Designing a minibinder for a metal-dependent transcription regulator

An aspartate sits on a short loop of this target, a negative charge right next to a pair of greasy isoleucines. The protein is a metal-dependent transcription regulator from unclassified Thermoplasmatales, or possibly one domain of it, and the binder is an 84-residue miniprotein with two helices. Every structure and outcome here is computed, and none comes from an assay.

Target sequence: MLNTITLTRKERDCLVLIGDNAASDFPLRLVEVANSLGIKSPTALNLVKRLVSKGMLLREHGMLVLSAEGKEEYARIIESHRVIETLMTRNGVDLDDACRLSCNLDFIIDETAVNSIFNQLGKPKSCPHGKKIEVV

Starting binder: SRRAAARALIQRLLNRYRRYRREYRRDIDEERRTRRDTRDDTDDDDDNDTDDDNDNDNETAYLDLRIEERAFYYFLYLLWRFLA

Modelled complex:
Amino acid sequence: MLNTITLTRKERDCLVLIGDNAASDFPLRLVEVANSLGIKSPTALNLVKRLVSKGMLLREHGMLVLSAEGKEEYARIIESHRVIETLMTRNGVDLDDACRLSCNLDFIIDETAVNSIFNQLGKPKSCPHGKKIEVV
Amino acid sequence: SRRAAARALIQRLLNRYRRYRREYRRDIDEERRTRRDTRDDTDDDDDNDTDDDNDNDNETAYLDLRIEERAFYYFLYLLWRFLA
Repeated sequence: MLNTITLTRKERDCLVLIGDNAASDFPLRLVEVANSLGIKSPTALNLVKRLVSKGMLLREHGMLVLSAEGKEEYARIIESHRVIETLMTRNGVDLDDACRLSCNLDFIIDETAVNSIFNQLGKPKSCPHGKKIEVV
Repeated sequence: SRRAAARALIQRLLNRYRRYRREYRRDIDEERRTRRDTRDDTDDDDDNDTDDDNDNDNETAYLDLRIEERAFYYFLYLLWRFLA
């Protein structure tokens, strides 16, 4: 899997928000994204437009869903987050701090580096929140 | 050796972060240019009353970059401690 997309932190937060909602029967609309991120609707619109331009989102009749490429990026970010979080807690970082810090890093660190860290951790099956880690 | 592999991983992460920082800085610069152009054209009613938001958006973007940078180097420190 090749990852050539660069996201900003705000774009990462938006992508993850929409991805977390994928199990819901009801796709998010722009106003719901804006409210959940604590930003104004014009700012959320700009984020959404940038993510559509990057091929991460589809916007259909006011509804926001991940594209196929967006789903891949979401999965990569989630796995990265869980691996980074595990490294930090094993170094004695409080769980809440590890989670918060990992949000700043999980969209930056590439899959090859994540895989290397995962292997050095002993290929842990779960993150500190009990969520499964599925790194190939 | 183990130390050589650890150094290679650290260098890979530094190279990735430097690329991210260049692309992030470029995006900020383009966004600032776009906002200035929009102000030149803004005689419409849809502007919010947020000159403060414009200043806060610029300041927030640079603050986010500093927060991310601190988190990144802290992560590298923890990673080096773990690998060594």

The aspartate is the target's D110. The binder's first helix runs past it and past the target's I108 and I109, while the second lies against a largely hydrophobic helical surface that includes the target's L87, M88 and L105. Substitutions are always in the binder, and each candidate is built on and compared with the incumbent, the best design so far.

The first candidate combines R16I and L79E, and the predicted consequence is a large loss of binding. In the starting design, the binder's R16, on the first helix, hydrogen bonds to the backbone of target I108, and its L79, on the second, rests against target L87 and I117. The new complex cannot be modelled reliably, but a charge among those hydrophobic side chains is a plausible culprit.

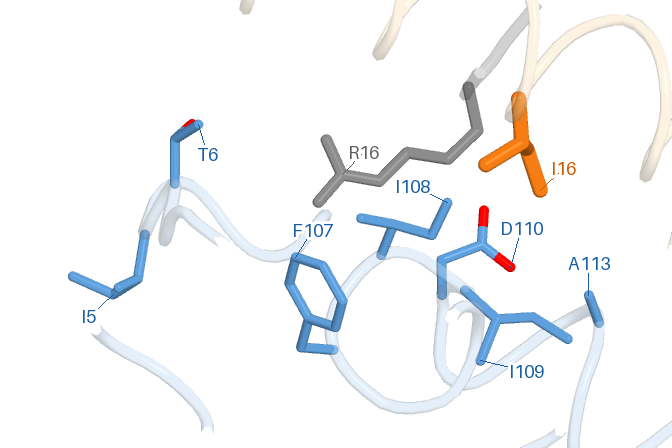
R16I near target F107, I108 and D110, with the old side chain gray, the new one orange and target residues blue. Here and below, any dashes link polar atoms that lie close in one sampled model; the text counts only contacts that most of the models share.

As far as predicted binding goes, R16W with N48Y, Y74F and F82A is detrimental. The binder adopts a different pose, with the tryptophan lying on target N104, L105 and I108. On the second helix, F74 trades target L101 for N91, and alanine gives up the hold F82 had on target L87 and L121. Binder position 48 stays out of contact.

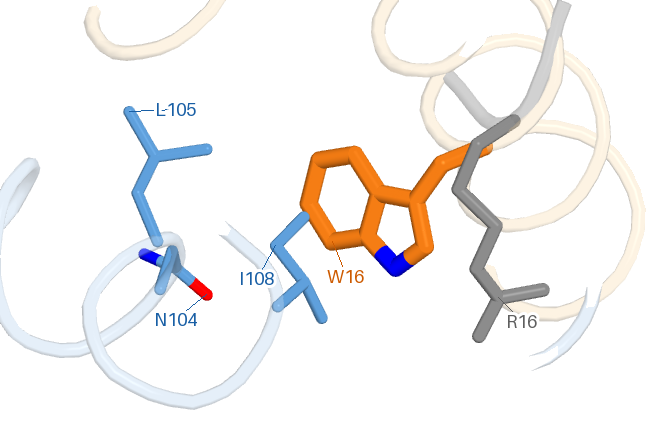
R16W with target N104, L105 and I108, the old binder laid onto the new pose.

R12H and F82P bring predicted binding down. The binder's R12, on the first helix, makes a salt bridge to target D110 and a hydrogen bond to T112, whereas histidine keeps only a hydrogen bond and contact with D110. Proline, a poor fit for helices, loses all steady contact at binder position 82. Either could be responsible.

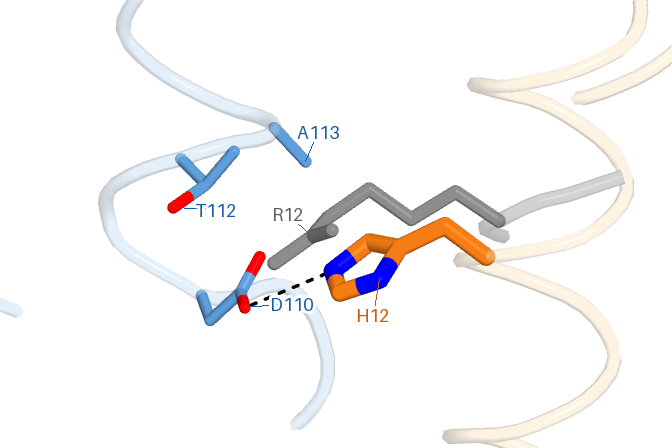
R12H beside target D110, T112 and A113.

Modelled engagement of the target wanes sharply with R16F, I67Y, E68H and F75M. The binder's I67 and E68 start out by target N104, while its F75 sits in a hydrophobic pocket of target I84, L87, M88, L105, I109 and I117. Replacing that ring with flexible methionine may be costly, though no dependable pose emerges to show it.

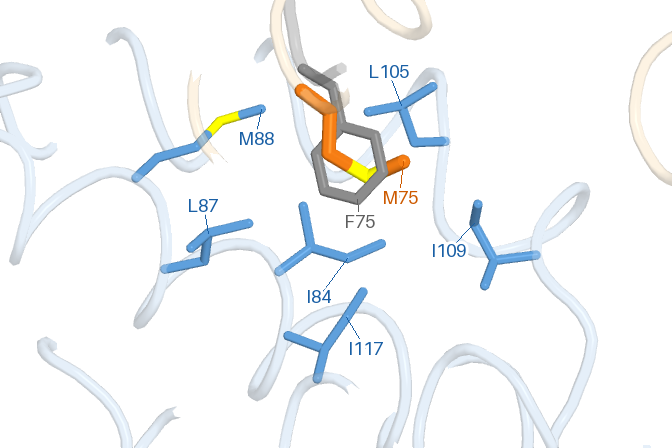
F75M among target I84, L87, M88, L105, I109 and I117.

Applied to the incumbent, R12L and L13N are predicted to disfavor binding. Leucine touches target D110 but cannot pair with its charge. Next door, the binder's L13 lay against target I109 and A113, and asparagine gives up A113 while hydrogen bonding to the D110 backbone. The pose shifts, and the new bond apparently does not cover the losses.

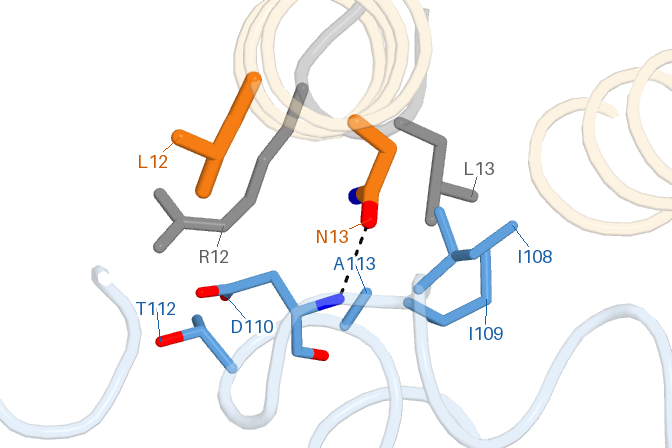
R12L and L13N near target I109, D110, T112 and A113.

Honestly, R12Y with D53Y, L78Y and L83N looks like a step backward in the prediction. Several contacts are new: the binder's Y53 reaches target K40 and P42, its Y78 adds V93, and its N83 hydrogen bonds to Q120. But tyrosine at 12 offers target D110 a hydrogen bond in place of a salt bridge, and the binder's Y74 loses target V93 and L101.

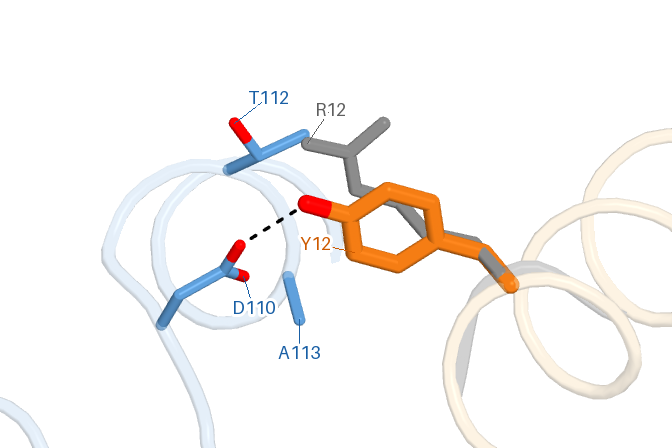
R12Y against target D110, T112 and A113.

For L13I with Y17F, both on the first helix, the computed result is a gain. Isoleucine keeps the contacts with target I109 and A113, and phenylalanine settles onto target I108, which the tyrosine only grazed. The binder's R12 also nestles against target D110. A snugger hydrophobic fit is a reasonable reading, and this design becomes the incumbent.

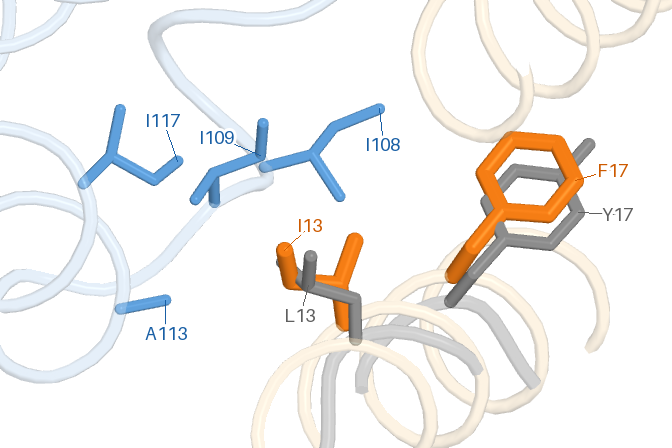
L13I and Y17F near target I108, I109 and A113.

Where predicted binding is concerned, E23L, D40R, D45G and F82P are highly detrimental. The binder's E23, on the first helix, hydrogen bonds to target T6, which leucine cannot do. Proline again abandons target L87, Q120 and L121, and the binder's neighboring L83 loses Q120 too. Binder positions 40 and 45 make no steady contact before or after.

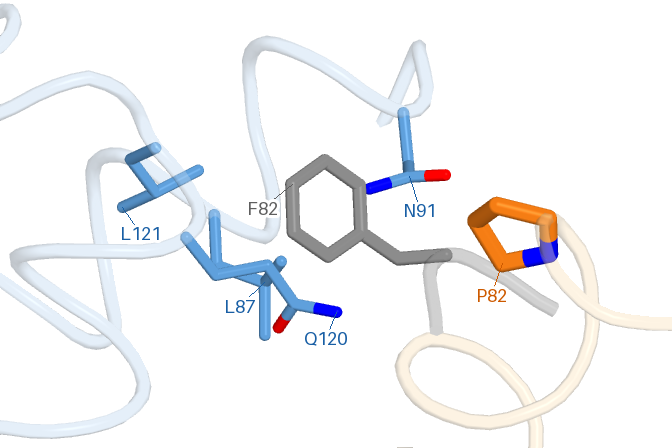
F82P with target L87, N91, Q120 and L121.

T42E, D45G, D47N and D53N leave predicted binding flat, and the incumbent stays. These positions lie in the binder's connecting loop and the early part of its second helix. Only its D53 even brushed the target, at T43, so there is little interface to change.

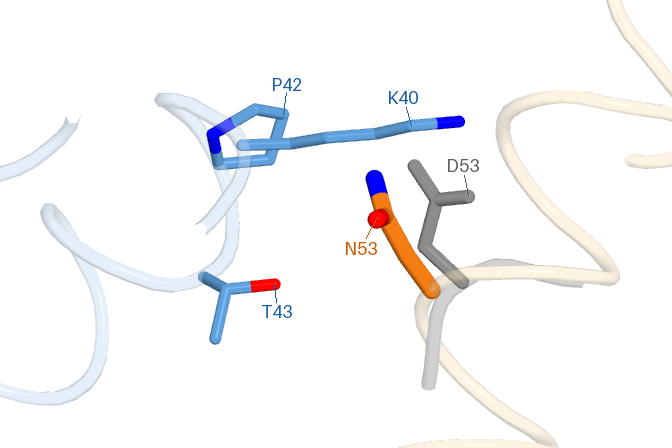
D53N near target K40, P42 and T43.

With R16S and L78E, modelled engagement persists essentially unchanged. Serine drops the hydrogen bond to the backbone of target I108, while glutamate keeps the leucine's contact with target M88 and adds hydrogen bonding to N91. Either the arginine is dispensable or the two changes offset each other. Neither is carried forward.

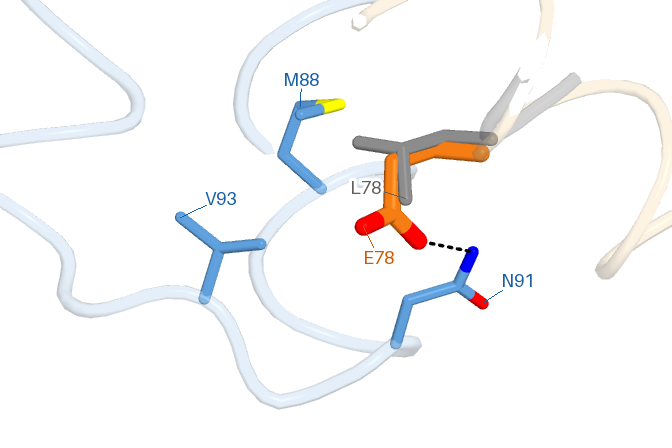
L78E beside target M88, N91 and V93.

Adding Y20R, E23L, D45L and D64W strongly disfavors binding in the model. The binder's Y20, on the first helix, lies against target F107 and I108. Arginine keeps those neighbors and hydrogen bonds to the backbone of target L7, but has no aromatic ring. Leucine at 23 again loses the bond to target T6. New contacts from binder L45 to the target's own L45, and from binder W64 to target R9, do not rescue the design.

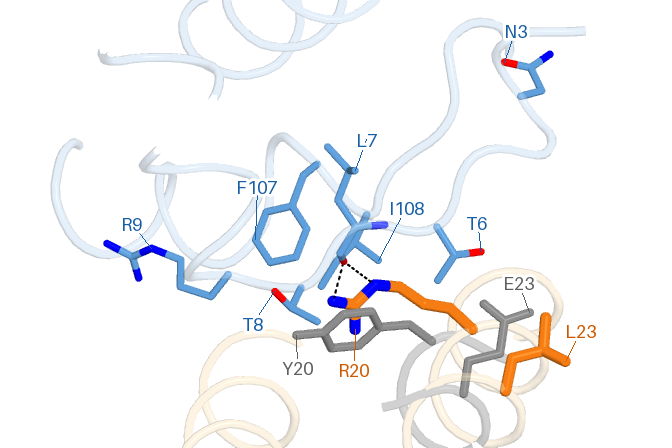
Y20R and E23L near target T6, L7, F107 and I108.

The Y20M and T42I variant looks like a big step backward computationally. Methionine leaves target F107 and I108 for R9, the pose shifts, and the binder's R12 loses its hydrogen bond to target T112. Since binder position 42 touches nothing steadily either way, the missing tyrosine is the likelier cause.

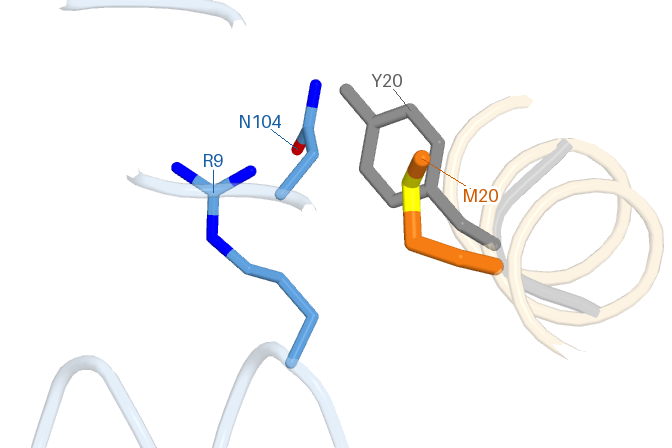
Y20M with target R9 and N104, the old binder laid onto the new pose.

The predicted consequence of D53F, F75V, F82Y and L83F is a large loss. Valine reaches only target L105 in the pocket the binder's F75 filled, which probably leaves a cavity. The rest looks milder: the binder's Y82 retains target L87 and L121, its F83 stays on Q120, and its F53 skims K40.

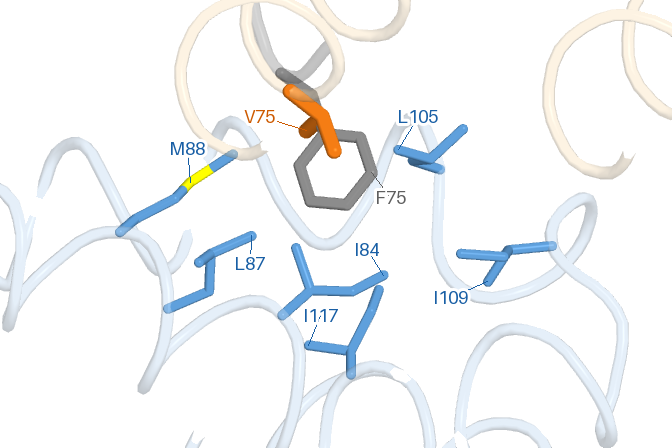
F75V among target I84, L87, M88, L105, I109 and I117.

As for F17Y with D27N, the pair is predicted to be neutral and is not kept. The restored tyrosine lies on target I108 just as phenylalanine does, and binder position 27 swaps a faint touch of target R50 for one of T8. This hints that L13I mattered more than Y17F in the earlier gain, though neither is tested alone.

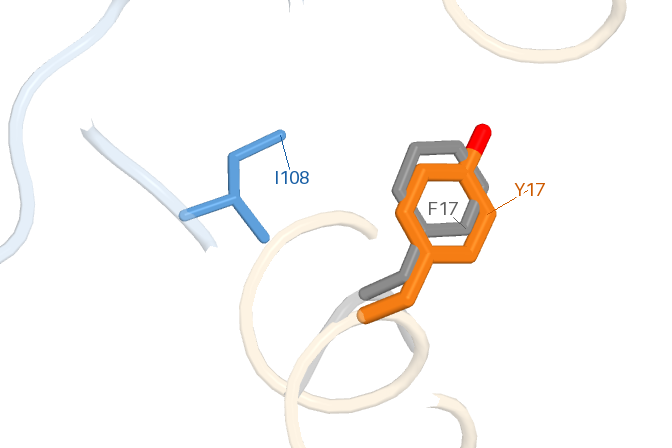
F17Y against target I108.

R16V, D53G, E68Q and F82Y hold computed binding level, so the incumbent remains. The binder's V16 and Q68 both touch target I108, and its G53 stays marginal. Its Y82 keeps target L87 and L121 and gains a hydrogen bond to R90, while its R12 loses the one to T112. Tyrosine at 82 and a branched side chain at 16 can thus be tolerated, which points further toward F75V and L79E in those earlier losses.

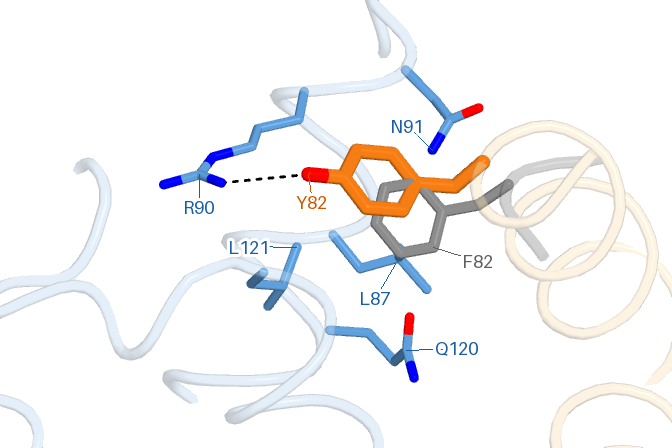
F82Y with target L87, R90, Q120 and L121.

Predicted engagement wanes with L9I, R12I, F17Y and N54P. On the first helix, the binder's I9 keeps target S116 but loses A113, and its I12 forfeits the bonds to target D110 and T112. Its Y17 still meets target I108, and its P54 makes no steady contact. The lost salt bridge is a recurring suspect, although a proline in the second helix could contribute.

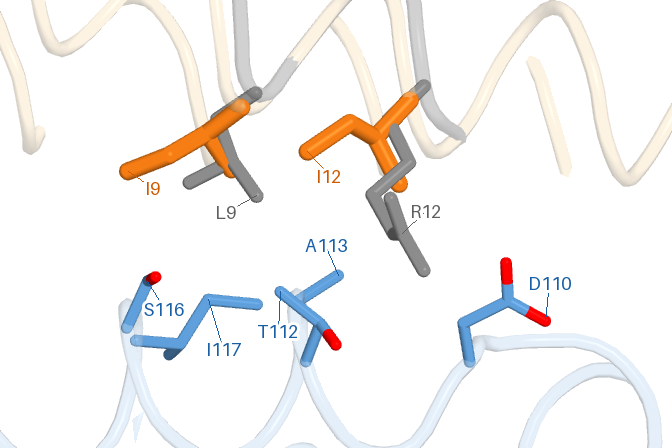
L9I and R12I near target D110, T112, A113 and S116.

Together, D44E, D57G, E68Q and F75Y are expected to disfavor binding strongly. Binder positions 44, 57 and 68 have little or no target contact. The tyrosine, however, leaves most of the pocket to lie by target L101 and L105 and hydrogen bond to N104, and the pose shifts. The pocket seems to have no place for a hydroxyl.

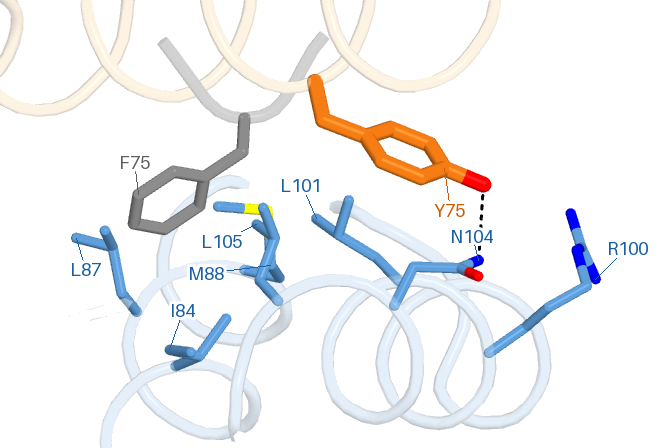
F75Y with target L87, M88, L101, N104 and L105.

In the prediction, D37R with T60S, Y74I and L78I looks like an improvement. On the second helix, I78 adds target L87 to the M88 and N91 contacts leucine had, I74 keeps target L101 while releasing V93, and A71 now meets target L105. The binder's R37 makes no steady contact and its S60 only grazes target K10. The isoleucines may seat the helix better, but the credit is shared, and all four substitutions enter the new incumbent.

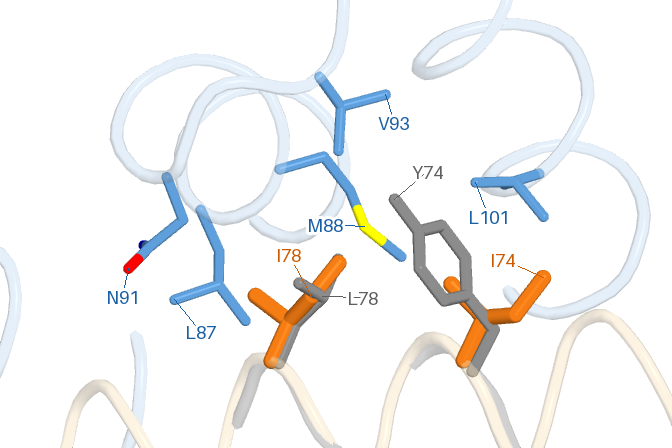
Y74I and L78I beside target L87, M88, N91 and L101.

E23Q with D64A makes no real difference to predicted binding and is not adopted. Glutamine stays against target T6 without the hydrogen bond, and alanine gives up a faint contact with target K10. That bond therefore seems dispensable, and its loss alone is unlikely to explain the E23L candidates.

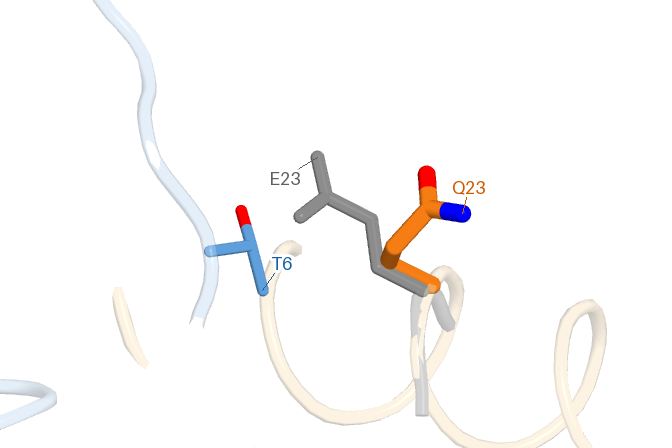
E23Q beside target T6.

The best design overall carries L13I, Y17F, D37R, T60S, Y74I and L78I. It is predicted to bind better than the starting design, with a confidently modelled interface.

Final binder: SRRAAARALIQRILNRFRRYRREYRRDIDEERRTRRRTRDDTDDDDDNDTDDDNDNDNESAYLDLRIEERAFYIFLYILWRFLA

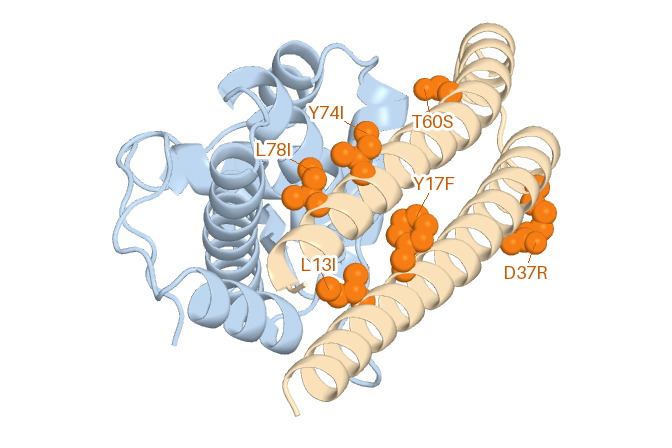
The final complex, with the target pale blue, the binder pale orange and side chains that differ from the start as orange spheres.

So what does this target want? Substitutions always come in groups here, so the lessons are inferences. The predictions most clearly favor phenylalanine at binder position 75, filling the pocket around target L87, M88 and L105, and tyrosine at 20, against target F107 and I108. Every candidate that changes either fares far worse. They also favor arginine at 12, paired with target D110, since all its replacements accompany a loss.

Around those anchors, the predictions favor aliphatic binder side chains, with isoleucine at 13, 74 and 78 and leucine at 79, and phenylalanine or tyrosine at 17 and 82. Binder position 23 accepts glutamate or glutamine, 16 can be smaller than arginine, and the connecting loop appears permissive. They argue against a charge at 79, proline or alanine at 82, and anything smaller or more polar in the pocket at 75.